Mutating a minibinder against Nudix motif 5

The target is Nudix (nucleoside diphosphate linked moiety X)-type motif 5.

Target sequence: NSAADGVGIIALLKRTLHKDCVVLVKQFRPPMGCHTLEFPAGLIDDNESAETAALRELKEETGYKGEVVGVTPVTCLDPGLSNCTTNIVMVNINGDDIENINPTQQLGKISDMNNAAVMYQSIIVLSLCL

Starting binder, 84 residues: DEVLARFMEIMINIFILVFYGMISKKTFKKLQKALSKYVEKESKDDKEFQKRFKKMKEKFDELVEDEGLSNEEKIKILEEMKKQ

Here is the predicted structure of the unmutated complex.
């Protein structure tokens, strides 16, 4: 099995007349009672490529539409416990694209359990300029 | 500390991108600087954290630049440092 359990996404936001920025999220982690700085990330669905999962998760967590630049081999990871592995996917976001001017998170899939308020508070999008 | 562990995880991931040739060493340094600046700003009122954060960054930089270690060895050591 060459595919990992999940993806971590390193996304660069590129806009004319602006410095490039890296896109991250702050997530509220109830066990710790605080927000942590993280890359956008998620599990790869059945019959889904790492590339497709990365673009889907990026769109869901940040609202940005991106294009894959590259994918690493499987790395050891992470929040999953026993066998959680990830691919790290590098993504470029065209910030001049109309779809990316006012990005809208799609956290509804995460809040499908009638707990939407908690999930909305847990994910804050950041752009750090290089 | 969990905040330090997450920062280290981010730094390890961008280092892996350099290792696989997906970003340049210059881009890696820019990313490292931007992330460090953000964390320092967000923790400006916590002098104990600032001290630990600076120490961690110095150890990370020293390890990454150690020509006596393979990239695999560096990653293994960084993962251990993350668990502290």
């Amino acid at each position: 099995n060459s595919a990992a359990d999940g993806v971590g996404i390193i996304a660069l936001l590129k806009r004319t007349l602006h410095k490039d920025c890296v896109v991250l999220v702050k997530q509220f982690r109830p066990p710790m009672g605080c927000h942590t700085l993280e890359f956008p990330a998620g599990l790869i669905d059945d019959n889904e490529s790492a590339e497709t999962a990365a673009l889907r998760e990026l769109k869901e967590e940040t609202g940005y539409k991106g294009e894959v630049v590259g994918v690493t081999p499987v790395t050891c990871l992470d929040p999953g416990l026993s066998n959680c592995t990830t691919n790290i996917v590098m993504v470029n976001i065209n910030g001049d694209d109309i779809e990316n001017i006012n990005p809208t998170q799609q956290l509804g899939k995460i809040s499908d359990m009638n707990n939407a308020a908690v999930m909305y508070q847990s994910i804050i999008v950041l752009s750090l300029c290089l | 500390d969990e905040v330090l562990a997450r920062f280290m995880e981010i730094m390890i991931n961008i280092f892996i991108l350099v290792f696989y040739g997906m970003i340049s060493k210059k881009t890696f340094k820019k990313l490292q600087k931007a992330l460090s600046k953000y964390v320092e700003k967000e923790s400006k009122d916590d002098k104990e954290f600032q001290k630990r954060f600076k120490k961690m960054k110095e150890k990370f930089d020293e390890l990454v630049e150690d020509e006596g270690l393979s990239n695999e060895e560096k990653i293994k050591i960084l993962e251990e440092m993350k668990k502290q």

All structures and binding effects here are computed estimates that would need confirming by experiment.

1. The predicted grip of the E2->D + M22->E variant loosened sharply, and no reliable binding pose emerged. In the starting design, E2 on helix 1 rested on target M32, and loop residue M22 covered target G70, V71 and M90. A charge on that nonpolar patch was plausibly costly, though the mutations were not tested separately. The start remained the working design.

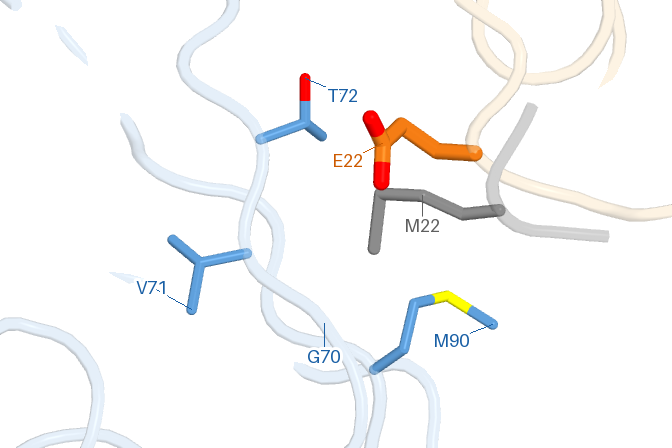
M22->E near target G70, V71 and M90, with the old side chain gray, the new one orange and target residues blue. Only one of the repeated predictions is pictured each time, with dashes for its possible hydrogen bonds; the text counts only contacts that most of the models share.

2. Against the working design, Y20->L + A34->L was predicted to make a much poorer binder, with no dependable pose. Y20 on helix 1 had lain against target T72 and P73, while A34 on helix 2 only grazed target L128, C129 and L130. Losing the ring or crowding helix 2 could each have been responsible. Both mutations were dropped.

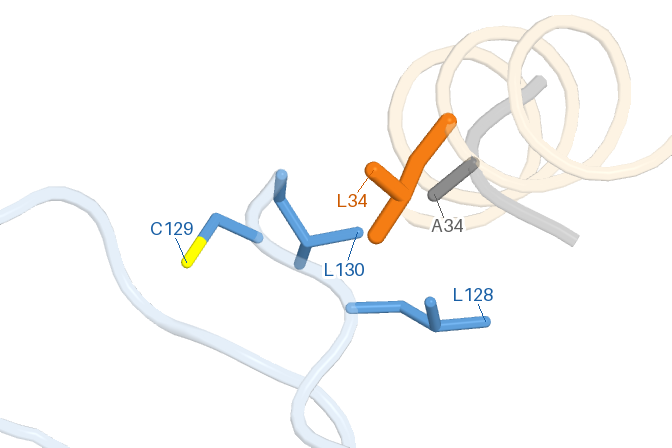
A34->L beside target L128, C129 and L130.

3. With N13->Q applied, predicted binding went up. Both amides sat on helix 1 against target F39 and I88, but glutamine's extra methylene may have filled the space better. Binder I16 also picked up target L77, and binder L35 picked up target L24. This became the working design.

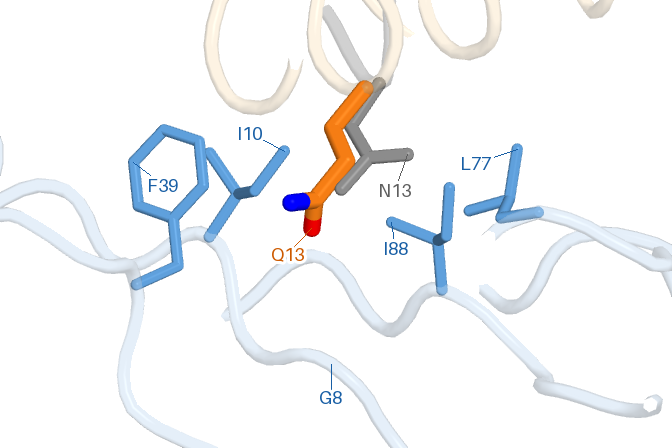
N13->Q among target F39, L77 and I88.

4. Edited by Q13->N + M22->K, the binder was predicted to bind far less strongly, and could not be placed with confidence. Asparagine had allowed a pose in the starting design, which pointed to the lysine. Like glutamate, it would bring a charge to the patch around target V71 and M90. The variant was discarded.

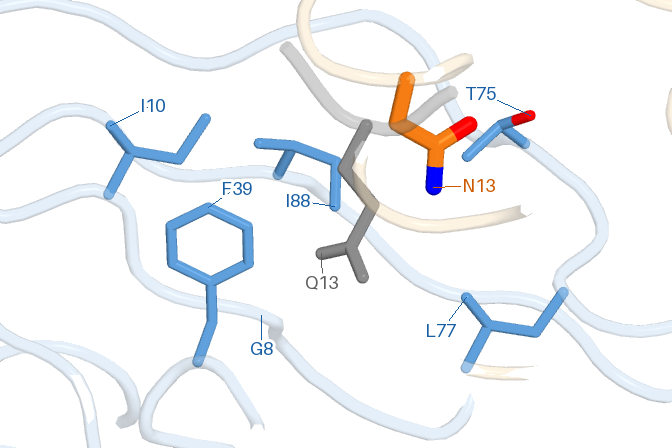
Q13->N near target F39, L77 and I88.

5. The R6->H + M22->N variant lost much of its predicted affinity, again without a reliable pose. In the working design, R6 on helix 1 formed a salt bridge with target E38, which the shorter, mostly neutral histidine was unlikely to preserve. Asparagine also put a polar group where M22 had made hydrophobic contact. Either could have mattered, and neither was kept.

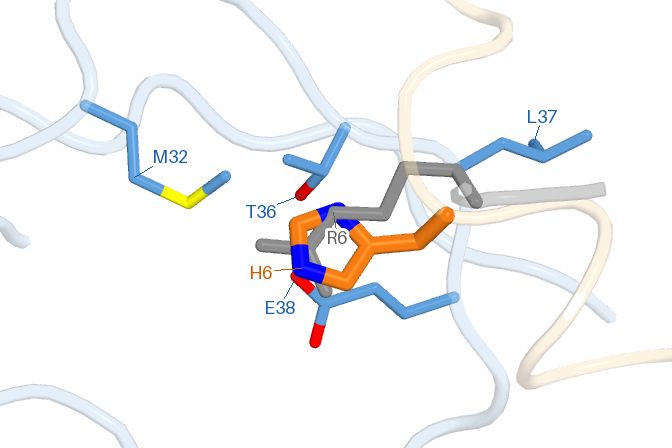
R6->H near target T36, L37 and E38.

6. Q13->N + M22->I appeared to impair modelled binding. The pose survived, and I22 covered target G70, V71, T72 and M90 just as methionine had. However, the contacts of binder I16 with target L77 and binder L35 with target L24, gained with Q13, disappeared. That suggested the return to asparagine was the cost. The working design stood.

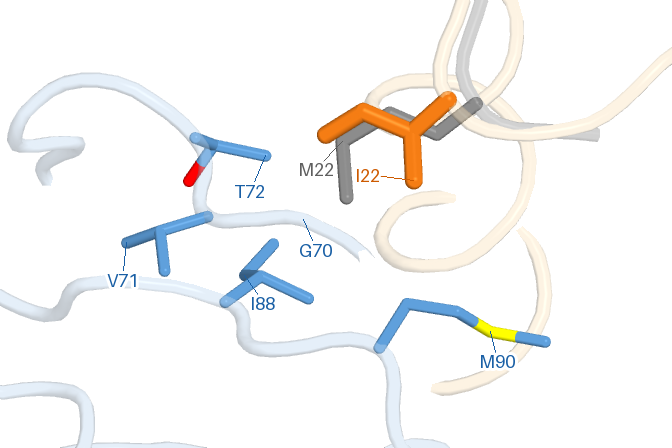
M22->I against target G70, V71, T72 and M90.

7. The computed grip of the F49->V variant was far looser. Neither side chain at this helix 3 position made steady contact with the target, so the effect was presumably indirect, perhaps through poorer packing within the binder. The salt bridge from binder R6 to target E38 vanished, and binder E79 came near the like-charged target D78. F49 stayed.

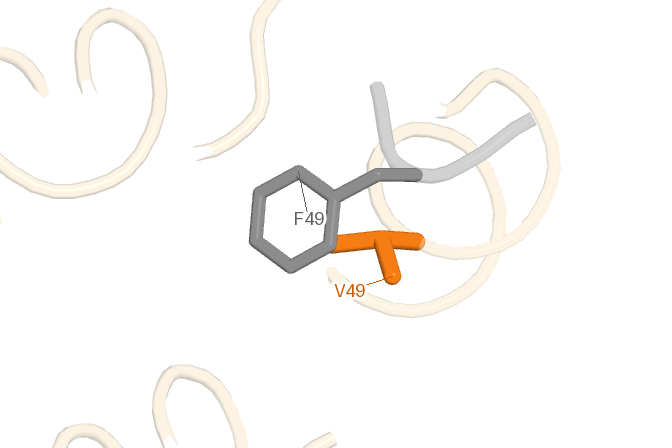
F49->V, with no target residue close enough to be drawn.

8. Compared with the working design, Y20->H + M22->I was predicted to give a better binder. H20 kept a ring on target T72 and P73, and I22 kept the loop's hydrophobic contacts. Binder I16 gained target T72 and binder L17 gained target M90, although the R6 salt bridge was among the contacts lost. Helix 1 may have settled differently, but neither mutation could take sole credit. Both were carried forward.

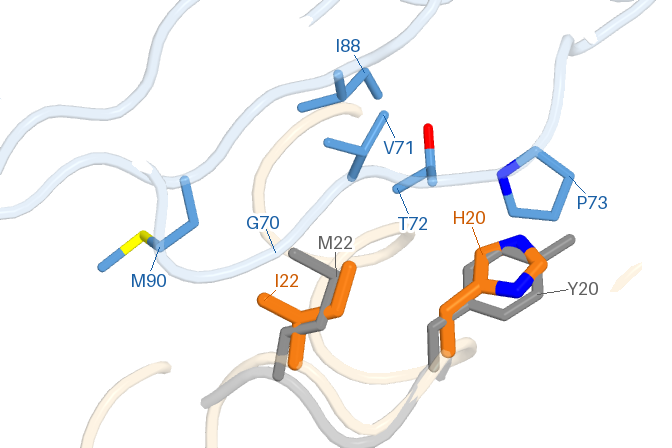
Y20->H + M22->I beside target V71, T72, P73 and M90.

9. When Q13->Y + Y38->W + K82->E was applied, predicted binding fell steeply. Y13 reached target L77 as well as F39 and I88, but neighboring binder I14 lost target F39. On helix 2, W38 kept target L37 and L128 but missed L126. On helix 4, E82 touched target P79, placing an acid near target D78. Extra bulk and charge repulsion were both plausible causes, and all three mutations were dropped.

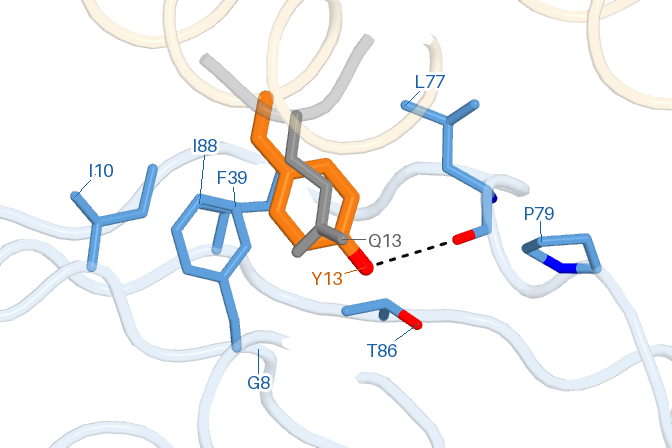
Q13->Y among target F39, L77 and I88.

10. With I23->M + K47->P, the binder was expected to bind about as strongly as before. Methionine replaced isoleucine on target M90, one hydrophobic loop residue for another. Position 47 on helix 3 had no lasting target contact either way. The working design was left unchanged.

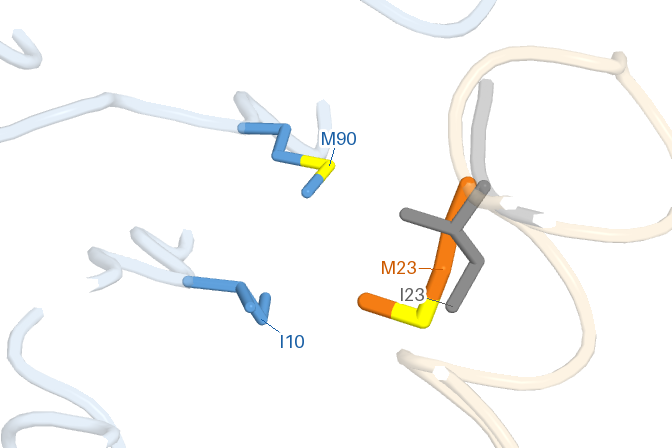
I23->M near target I10 and M90.

11. The E2->D + L35->K variant suffered a large loss of predicted affinity and had no trustworthy pose. L35 on helix 2 had packed against target L24, so lysine probably forced a charge into a hydrophobic area. Shortening E2 beside target M32 could also have contributed. Neither mutation was retained.

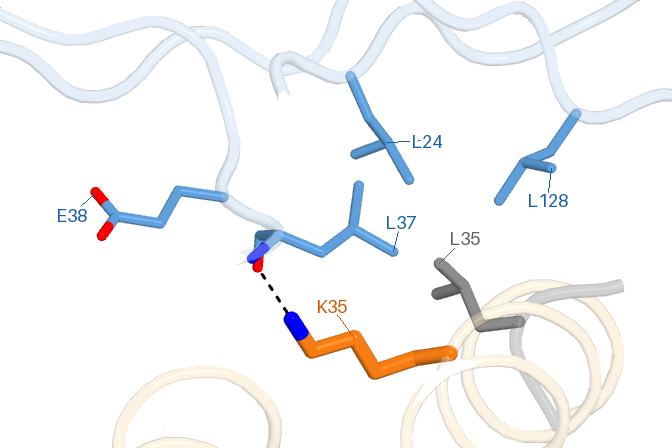
L35->K near target L24, L37 and L128.

12. E9->Q + K82->A appeared to weaken binding in the prediction. Q9 on helix 1 removed a like-charge pairing with target D78 and touched target P79, while A82 gave up lysine's marginal contact with D78. Losing a positive charge there may have outweighed the relief, though the contacts did not clearly explain the result. The pair was set aside.

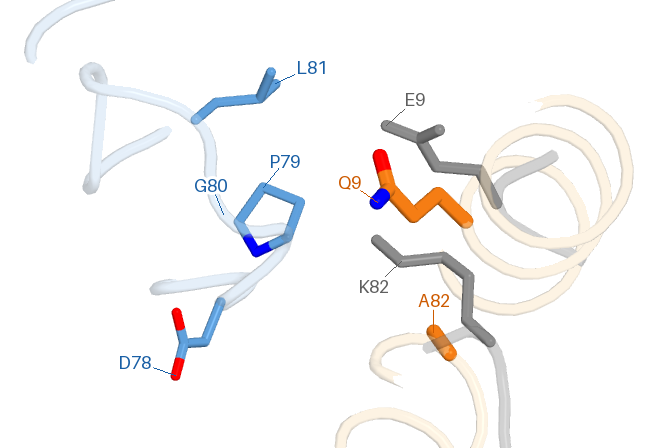
E9->Q + K82->A near target D78 and P79.

13. The modelled grip of the E2->K + Q13->E variant slackened greatly. K2 only brushed target M32, and binder L35 lost target L24. E13 still lay on target F39 and I88, but swapping an amide for a carboxylate there probably carried a heavy desolvation cost. This variant was not kept.

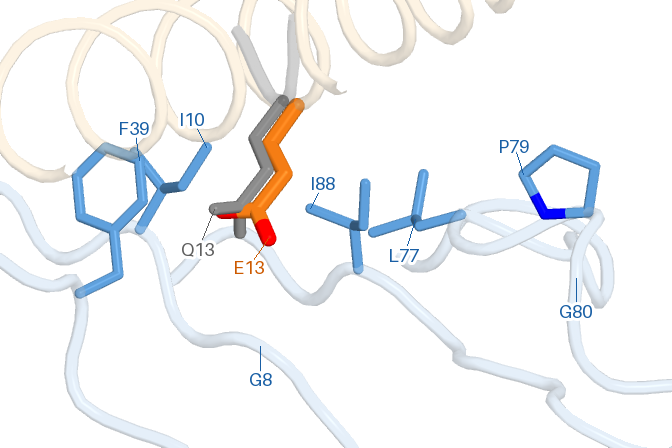
Q13->E among target F39, L77 and I88.

14. Relative to the working design, R6->L + E9->R + L17->V was predicted to yield a better binder. R9 turned the repulsion with target D78 into a salt bridge and touched target L77. L6 kept target T36 and added M32, while the smaller V17 held target I10 and I88 but released M90. The charge reversal was an appealing explanation, though it was not isolated. All three entered the working design.

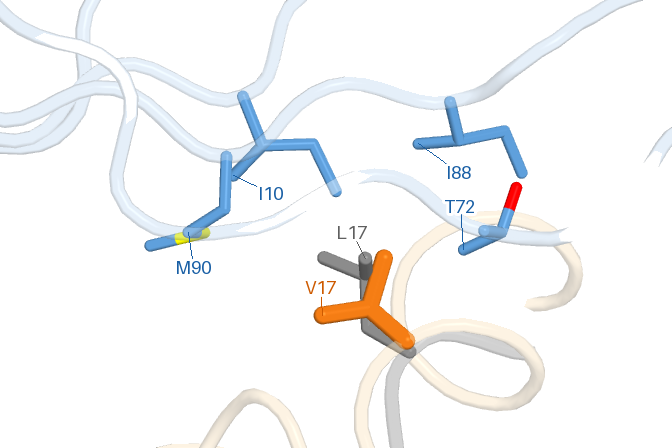
L17->V near target I10, I88 and M90.

15. Applying E2->K + L6->Q raised predicted binding. Q6 gave up target M32 but stayed on T36 and hydrogen-bonded to the backbone of target L37, which leucine's side chain could not do. K2 rested on target M32, and binder E42 regained a salt bridge with target K26. Both mutations were carried forward, and the gain suggested that Q13->E had been the main problem in variant 13.

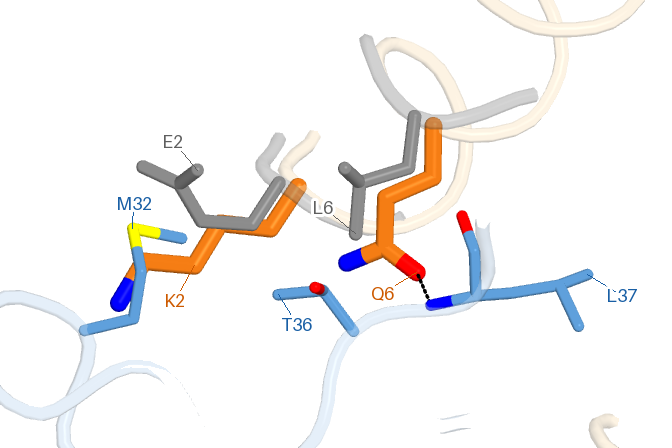
E2->K + L6->Q beside target M32, T36 and L37.

16. Edited by K2->M + A34->W, the binder was predicted to bind much less strongly. M2 remained on target M32. Alanine had touched target L130, and W34 spread onto V22, L24 and L128 as well. Yet binder Y38 lost target L126 and its hydrogen bond to target K26, and the E42 salt bridge broke. The indole may have wedged helix 2 out of place. Both mutations were dropped.

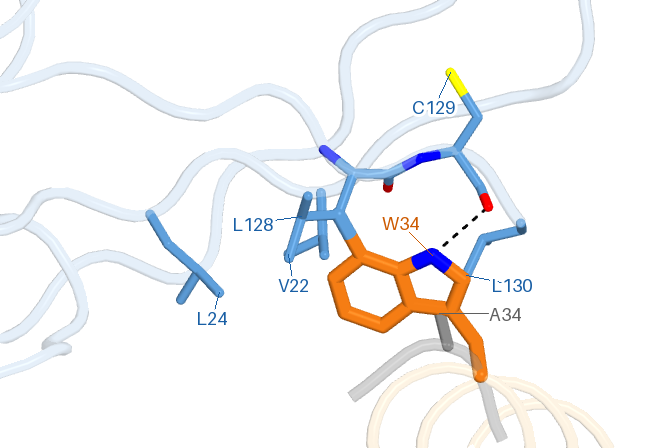
A34->W against target V22, L24, L128 and L130.

The best design was variant 15, which had a confidently modelled interface and was predicted to bind far better than the start. Overall it carried E2->K + R6->Q + E9->R + N13->Q + L17->V + Y20->H + M22->I.

Final sequence: DKVLAQFMRIMIQIFIVVFHGIISKKTFKKLQKALSKYVEKESKDDKEFQKRFKKMKEKFDELVEDEGLSNEEKIKILEEMKKQ

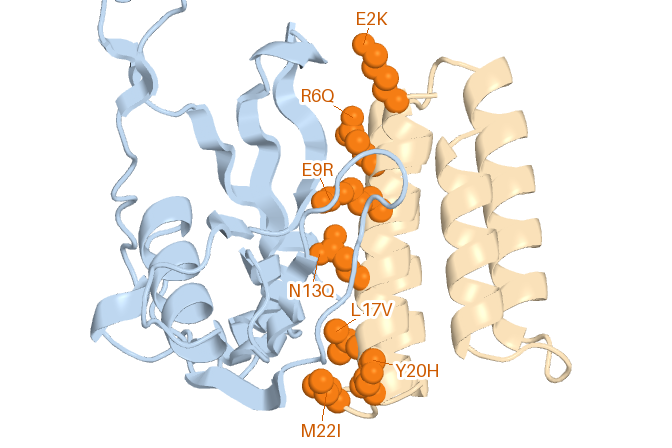
The final complex, with the target pale blue, the binder pale orange and side chains that differ from the start as orange spheres.

The predictions favored a mostly hydrophobic interface carried by helix 1, the following loop and helix 2. Binder I10, I14, I16 and V17 covered the surface around target L37, F39 and I88. Position 13 did best with glutamine, the only substitution that helped on its own. A ring at binder position 20 suited target P73, and isoleucine or methionine at 22 and 23 suited the patch around target M90. On helix 2, binder L31, a small A34 and Y38 met the target's V22 and its leucines at 126, 128 and 130.

Around that core, the favored polar partners were binder Q6 for the backbone of target L37, binder R9 and K82 for target D78, and binder Y38 and E42 for target K26.

The predictions argued against shrinking binder F49, even though it lay outside the interface. With less certainty, since these mutations came in combinations, they also disfavored charged or polar residues at binder position 22, a charge at 13 or 35, and extra bulk at 13, 34 or 38.